The binder covers a largely helical surface on an LTXXQ motif family protein from Roseivirga pacifica. One helix presents arginines beside methionine and aromatic side chains, neighbouring helices add a mix of hydrophobic and charged groups, and loops border the site. The binder is a 72-residue minibinder with one helix and five strands. All structures and binding effects described here are computed predictions, not measurements.

Target sequence: MKRVIFIALFFTTVGLFAQDRRGPSPEEMERIKAAKVAFVTERLELDSKTAQKFWPIFNEYEEAKEKLGKEFFEKMVDDFGIHSLSREAEKLNDEQSEKLLALLLDKQEQQLSLEKDYMAKFAKVLSPKQVLLVHRFDSDFRRKLMNRFWDDKGRDNRGNPRGGGQ

Starting binder sequence: MDLTEKIVKFSKENPPDDITEDDDYIYREHVYLIDGEPYIAAVVTRKSDGKSAILLRPYYGNLYFILAELEN

Backbone model:
């Protein structure tokens, strides 16, 4: 596994000492996007021909998921005045609670349909094993990021062997 | 307060929106607004030694970044 993928992720932590009022800058977002591309390419072992067919589908899939999530969030805010169900559900009366539950279930149904549609599209250009990895990507990526973050901290925190006697 | 300190304070004052875990980590996730934009801010705890960090992503996206390691 190449260290290049993880350099961009660690440089976002350097910004925390000097910059904390906003989320990642546009430049940091581009670095994170590049790191994601490298990770997906390595994880799926894409050759150049497969990559040319895969990436347009994957980018469309990611945009569709983002749009669905954004639409749901906007309805939650616009129609119910809440940003968080777990913290703010008690503000809702029974009628609002019934309507929000319907929205939640509708969103879940749309998400499932989206997943089925895109897994079928991926299956036209990827092996079944690769399609399964795409489906698992979000959880696998999160775990790998945390593993690599803690591995680099362990390597950075290993003292000079002269001082490591205890 | 910097953003890390604000998120930690928020996480102590509010229940998480979701708690997920894997073999190595526990993720306490909060919907958190930064300049009016929604994020998921997770207080991540490593099970092996209790070390913690803040993991952040847009509410409707998968681009993760780590803000800071927290002191035990």
């Amino acid at each position: 596994m190449k260290r290049v993928i993880f350099i961009a992720l660690f440089f976002t932590t350097v910004g925390l000492f000097a910059q904390d009022r906003r989320g990642p800058s546009p430049e940091e977002m581009e670095r994170i996007k590049a790191a994601k591309v490298a990770f997906v390419t390595e994880r799926l072992e894409l050759d150049s021909k497969t990559a040319q067919k895969f990436w347009p589908i994957f980018n469309e899939y990611e945009e569709a998921k983002e749009k669905l999530g954004k639409e749901f969030f906007e309805k939650m805010v616009d129609d119910f005045g809440i940003h968080s169900l777990s913290r703010e559900a008690e503000k809702l009366n029974d009628e609002q609670s019934e309507k929000l539950l319907a929205l939640l279930l509708d969103k879940q149904e749309q998400q499932l349909s989206l997943e089925k549609d895109y897994m079928a599209k991926f299956a036209k250009v990827l092996s079944p094993k690769q399609v399964l990895l795409v489906h698992r990507f979000d959880s696998d990526f999160r775990r790998k990021l945390m593993n690599r973050f803690w591995d680099d901290k362990g390597r950075d925190n290993r003292g000079n062997p002269r001082g490591g006697g205890q | 307060m910097d953003l890390t300190e604000k998120i930690v304070k928020f996480s102590k004052e509010n229940p998480p929106d979701d708690i997920t875990e894997d073999d190595d980590y526990i993720y306490r996730e909060h919907v958190y607004l930064i300049d009016g934009e929604p994020y998921i801010a997770a207080v991540v705890t490593r099970k092996s030694d209790g070390k913690s960090a803040i993991l952040l992503r847009p509410y409707y996206g998968n681009l993760y970044f780590i803000l800071a390691e927290l002191e035990n």

Each design is made from, and compared with, the working design, meaning the highest-ranked sequence so far. Mutations always refer to the binder.

With P16R/R46W, computed binding goes down sharply. Originally, loop residue Pro16 grazes target Ser86, and Arg46 in strand 3 lies against target Trp150. The mutant cannot be placed reliably on the target, so its contacts are unknown. Losing a rigid proline or replacing a flexible arginine with a bulky ring could each be responsible.

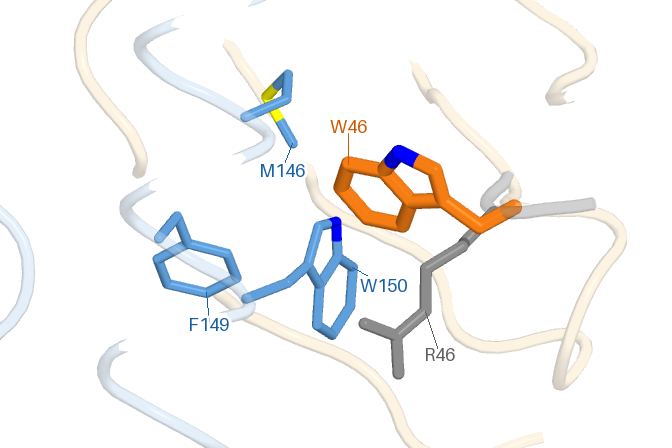
R46W, laid onto the earlier pose near target Met146, Phe149 and Trp150, with the old side chain gray, the new one orange and target residues blue. Here and below, any dashes link polar atoms that lie close in one sampled model; some don't hold up in repeat predictions, and the text doesn't count them.

K51Q/A68F leaves predicted affinity essentially unchanged. Gln51 in strand 4 touches target Trp150 as the lysine did. In strand 5, Phe68 reaches target Ile5, Phe6, Ile7 and Phe149, where alanine had no regular partner. However, the binder moves and its Ile66 leaves target Met146, which may cancel the gain. The starting sequence remains the working design.

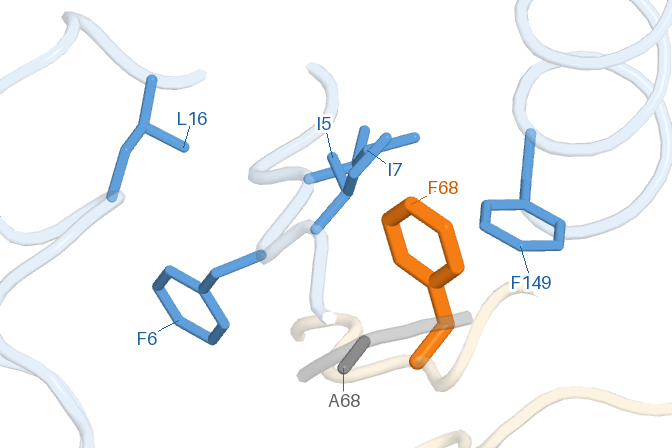
A68F with target Ile5, Phe6, Ile7 and Phe149.

The design V44L/L67F ranks lower. In strand 3, Leu44 keeps valine's contact with target Met146 and adds Trp150. Phe67 in strand 5 rests against target Arg21 and forms a backbone hydrogen bond with it, whereas leucine had no consistent contact. Hydrogen bonds also appear elsewhere, while binder Tyr60 loses target Gly69. These mostly added contacts do not explain the decline.

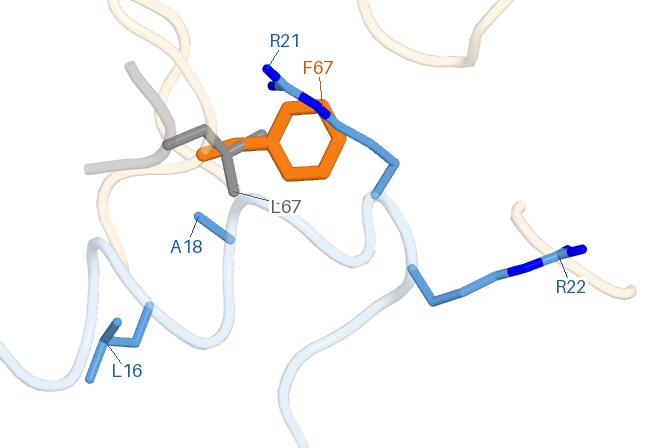
L67F with target Leu16, Ala18, Arg21 and Arg22.

Predicted affinity decreases steeply for D24I/Y64I, two loop mutations. Asp24 only brushes target Asn147, but Tyr64 nestles against target Phe141, Arg142 and Leu145. No dependable complex is predicted for the mutant. A short, branched isoleucine plausibly cannot replace the broad ring, although removing the aspartate may also matter.

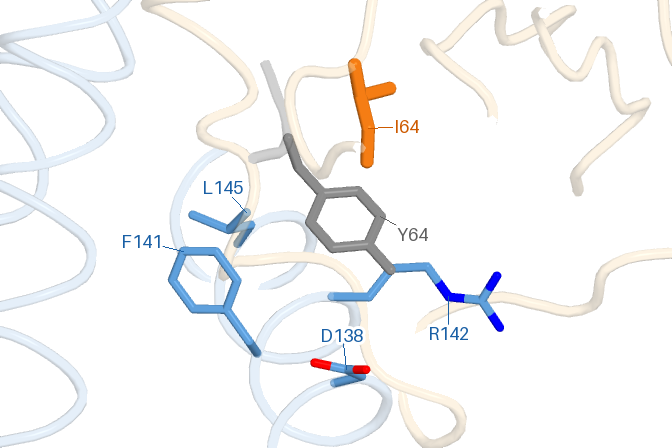
Y64I, laid onto the earlier pose near target Asp138, Phe141, Arg142 and Leu145.

Y39M/A53I/A68W also ranks far lower. Met39 in strand 3 gives up tyrosine's faint contact with target Gly23 and Pro24. Ile53 in strand 4 extends from target Trp150 to Met146 and Phe149, and the previously unengaged position 68 now meets target Val4 and Phe6. The binder settles differently, drawing its Leu55 and Tyr64 away from target Arg142. The added bulk may displace the sheet rather than improve its fit.

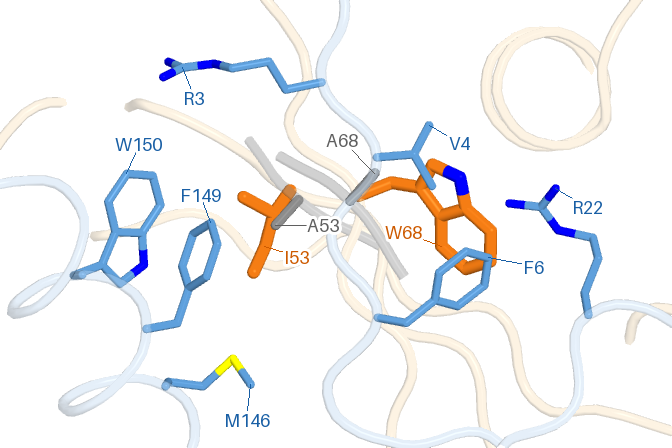
A53I and A68W with target Val4, Phe6, Met146, Phe149 and Trp150.

Computed binding holds about level with L3Y/L63V/Y64W. Tyr3 in the helix contacts target Arg22, where leucine skimmed Asp20, and binder Asp35 gains a salt bridge to Arg22. Val63 in the loop keeps target Ile32 but loses Met29 and Lys33, while Trp64 keeps target Arg142 but loses Phe141 and Leu145. Gains and losses may balance, and the mutations are not kept.

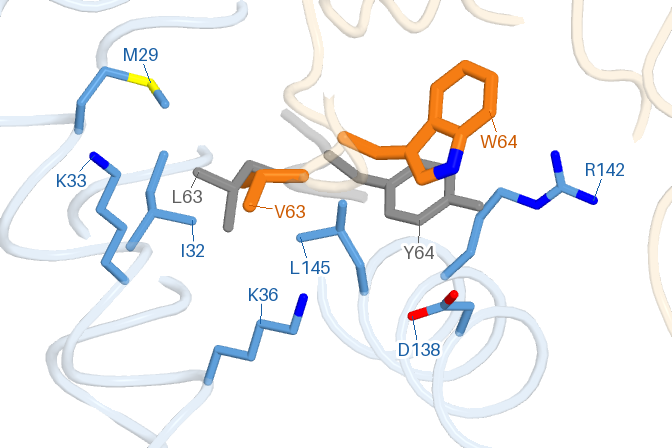
Y64W and L63V with target Met29, Ile32, Lys33, Arg142 and Leu145.

Y25H/Y59I makes little difference to the ranking and is not carried forward. Tyr25 in strand 2 lies across target Met146, Asn147 and Trp150 and hydrogen bonds to Asn147. Histidine retains the Met146 contact and hydrogen bonds to both Asn147 and Trp150, so a smaller polar ring seems adequate. In the loop, Ile59 touches target Phe73 as tyrosine did.

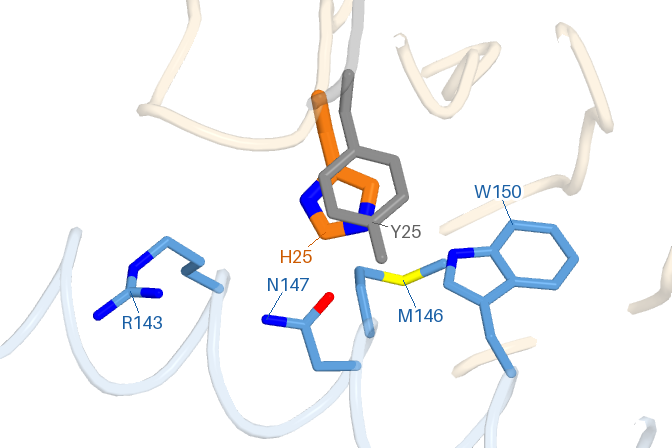
Y25H with target Arg143, Met146, Asn147 and Trp150.

For Y60K/E69K, computed binding goes down. Loop residue Tyr60 spans target Glu66, Gly69, Lys70 and Phe73, but lysine reaches only Lys70. In strand 5, the change from glutamate to lysine keeps target Phe149 and loses Lys153. Both mutations reduce coverage and introduce positive charge near target lysines, either of which could be costly.

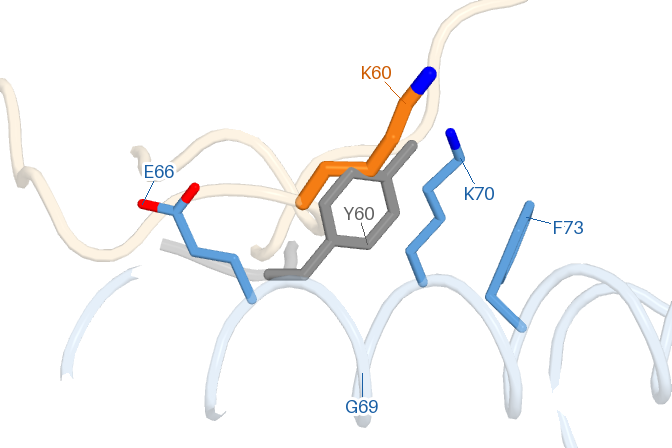
Y60K with target Glu66, Gly69, Lys70 and Phe73.

D2H/Y27E/N62W brings a large decrease in predicted affinity. His2 removes a like-charge pairing with target Asp20, and Glu27 in strand 2 replaces ring contact with a salt bridge to target Arg142. In the loop, Trp62 touches target Lys36, Glu62 and Asp138 but loses asparagine's hydrogen bond to Asp138. The binder repositions, its Thr20 loses a hydrogen bond to target Arg142, and its Arg57 approaches that same positive side chain. Attractive local changes apparently cannot offset the wider disruption.

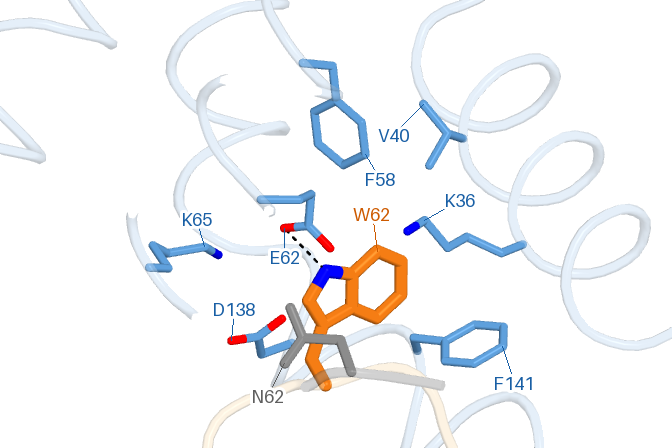
N62W with target Lys36, Glu62, Lys65 and Asp138.

With Y25I/K51Q, the design ranks lower. Ile25 keeps target Trp150 but loses Met146 and the hydrogen bonds to Asn147, while Gln51 still touches Trp150. K51Q appeared earlier in a neutral design, so suspicion falls on position 25. Unlike tyrosine and histidine, isoleucine offers neither a flat ring nor a polar side-chain group.

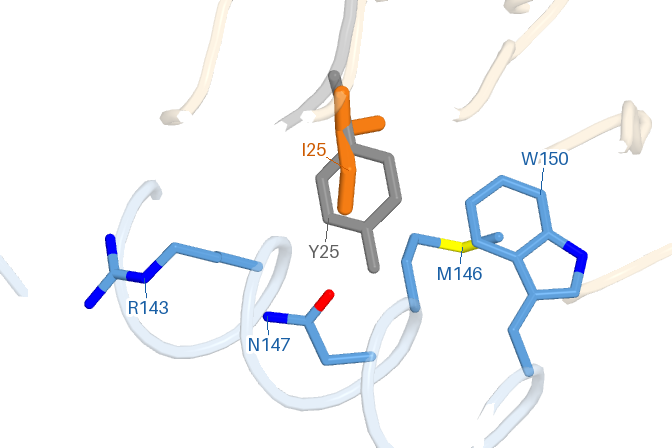
Y25I with target Arg143, Met146, Asn147 and Trp150.

Predicted affinity increases with D17E/S52K. In strand 1, Asp17 hydrogen bonds to target Ser84 and Ser86 and forms a salt bridge with Arg87. The longer glutamate gives up that bridge but keeps the serine bonds, lies against Ser84 and Leu85, and bonds to the backbone of Leu85 and Ser86. Binder Pro15 also engages target Ser86, although binder Val31 loses its backbone bond to target Arg87. Position 52 in strand 4 only grazes target Trp150 before and after, so a closer fit to the serine loop is the likelier cause. Both mutations enter the working design.

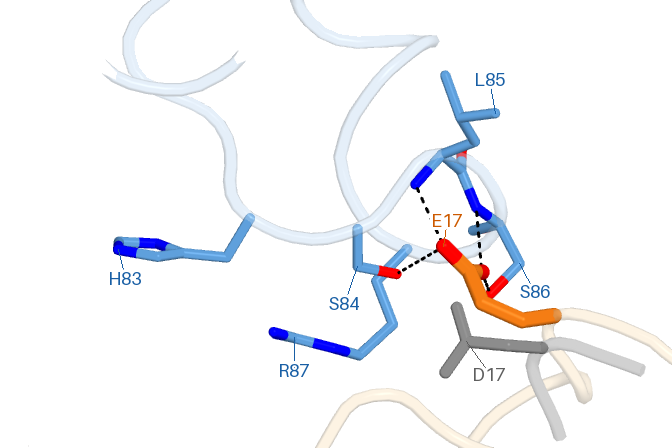
D17E with target His83, Ser84, Leu85, Ser86 and Arg87.

The ranking scarcely moves for K12N/L33E, which is not kept. Position 12 in the helix has no regular target partner in either form. In strand 2, Glu33 loses leucine's contact with target His83, suggesting that this contact alone contributes little.

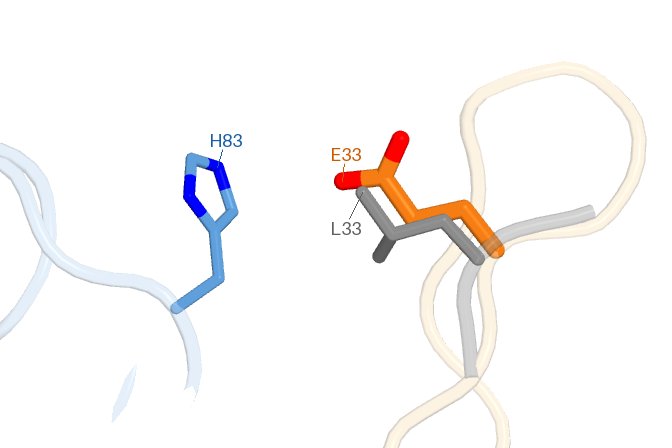
L33E with target His83.

Computed binding goes down steeply with E21Q/D22Y/D35Q. In strand 1, Gln21 loses a marginal contact with target Arg142, while Tyr22 stays against target Arg143 and adds hydrogen bonds to Arg136 and Asp140. Gln35 in a loop gives up the salt bridge to target Arg22, and binder Asp24 loses its bridge to target Arg143. Removing three negative charges probably suits this arginine-rich surface poorly.

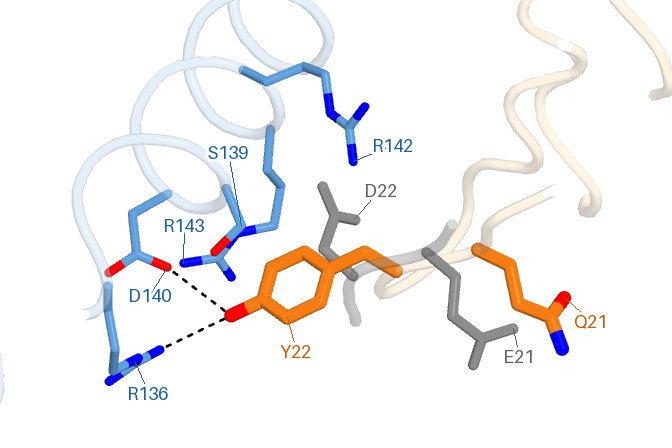
D22Y and E21Q with target Arg136, Asp140, Arg142 and Arg143.

L33M/L55M/G61K ranks higher. Met33 retains target His83 and also reaches Phe73, while Met55 in strand 4 keeps target Arg142 but loses Met146. Where Gly61 had no consistent contact, lysine lays its chain against target Met29 and forms a salt bridge with Glu66. Nearby, binder Asn62 gains a backbone hydrogen bond to target Lys36, and binder Tyr64 bonds to the backbone of target Asp138. Lysine's hydrocarbon stem and charged tip suit this mixed patch, but its contribution is not isolated. All three mutations join the working design.

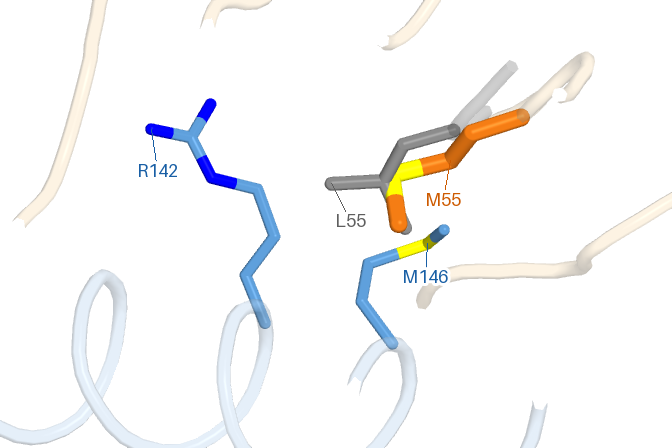
L55M with target Arg142 and Met146.

Predicted affinity decreases with Y27R/M55L. The restored Leu55 touches target Arg142 just as methionine does, but Arg27 sets a positive charge beside it in place of a ring. Binder Thr20 loses its bond to Arg142, and binder Asp22 and Asp24 disengage from target Arg143. Repulsion is a plausible cause, though the reversal at position 55 may contribute.

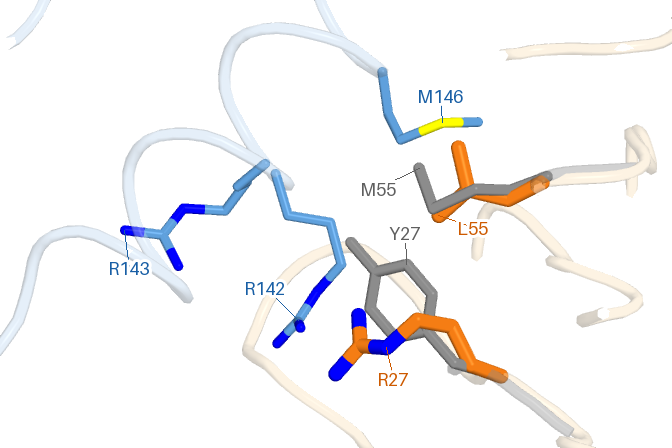
Y27R and M55L with target Arg142, Arg143 and Met146.

Computed binding goes down with D24G/R46I/L63V. Gly24 forfeits the salt bridge to target Arg143, Ile46 still touches target Trp150, and Val63 exchanges target Lys33 for Met29. Binder Ala53 loses target Trp150, and binder Tyr64 its bond to target Asp138. As L63V occurred in a neutral design, the other mutations are likelier causes.

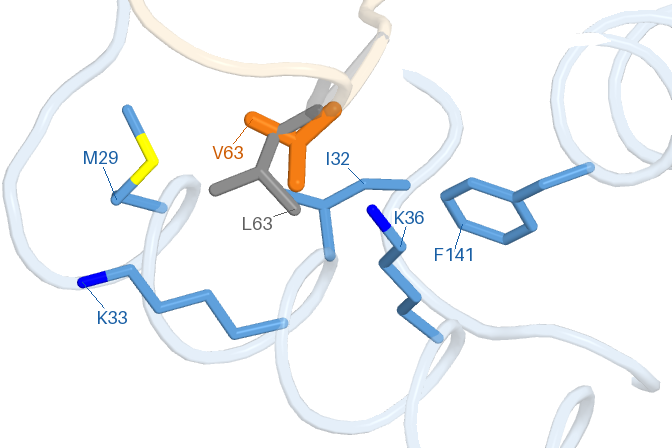
L63V with target Met29, Ile32, Lys33 and Lys36.

A lower ranking follows K6R/V44I/L63Y. Arg6 in the helix no longer sits near target Arg21 as lysine did, and Ile44 keeps target Met146. Tyr63 adds target Met29 and Lys36 to leucine's contacts with Ile32 and Lys33. Its neighbours lose out: binder Lys61 leaves Met29, and binder Asn62 and Tyr64 lose their bonds to target Lys36 and the Asp138 backbone, respectively. The larger ring may crowd this loop.

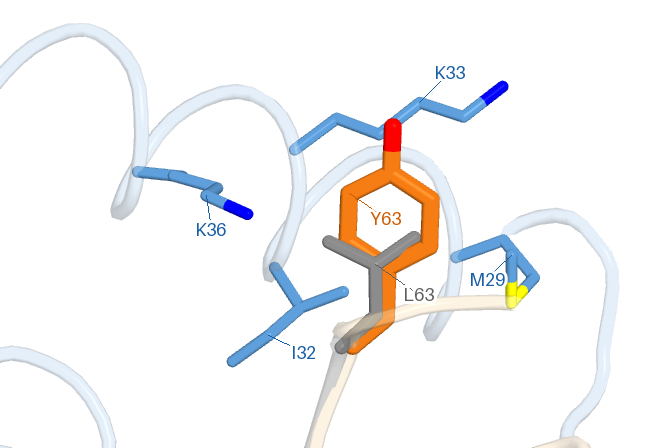
L63Y with target Met29, Ile32, Lys33 and Lys36.

Y27M/M33K/R46A decreases predicted affinity sharply. Met27 still touches target Arg142 and Ala46 still touches target Trp150, but Lys33 loses target Phe73 and scarcely reaches His83. Binder Thr20 and Glu29 lose their hydrogen bond and salt bridge to Arg142. The Thr20 bond disappears in every design that replaces Tyr27, suggesting that this ring helps position the target arginine.

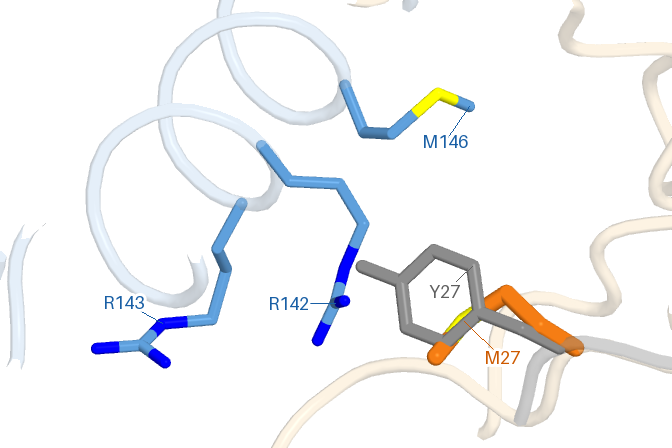
Y27M with target Arg142, Arg143 and Met146.

The best design overall carries D17E/L33M/S52K/L55M/G61K. It ranks higher than the start, and its interface is predicted with confidence.

Final binder sequence: MDLTEKIVKFSKENPPEDITEDDDYIYREHVYMIDGEPYIAAVVTRKSDGKKAIMLRPYYKNLYFILAELEN

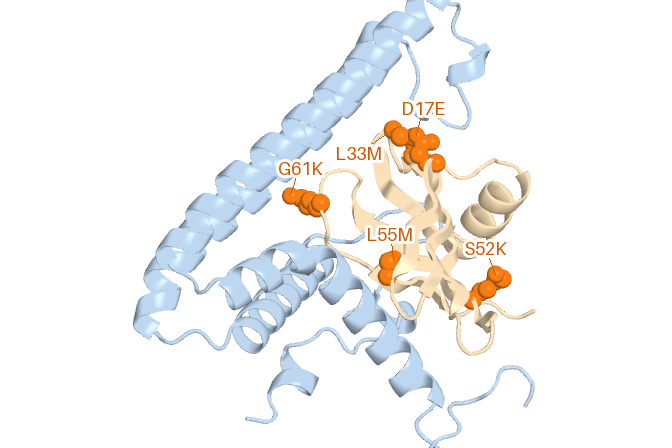
The final complex, with the target pale blue, the binder pale orange and side chains that differ from the start as orange spheres.

The predictions favor a binder that meets this target's arginines with both rings and acidic groups. Binder Tyr27 and Tyr64 lie against target Arg142, with Thr20 and Glu29 supplying polar partners, while binder Asp24 and Asp35 pair with target Arg143 and Arg22. A polar ring at binder position 25, tyrosine or histidine, suits target Asn147 and Trp150. Compact Val44 and Ala53, together with Arg46, cover target Met146 and Trp150.

Elsewhere, the predictions favor glutamate at 17 for the target's serine loop, methionines at 33 and 55, a broad ring at 60, and lysine at 61 facing target Glu66. They weigh against removing acidic groups near the arginines, replacing Tyr27, putting lysine at 60 and 69, and enlarging positions 44, 53, 62 or 63. Every design changes several residues, so these preferences are inferences. Extra contacts alone do not ensure higher predicted affinity, especially when they come at the expense of existing hydrogen bonds and salt bridges.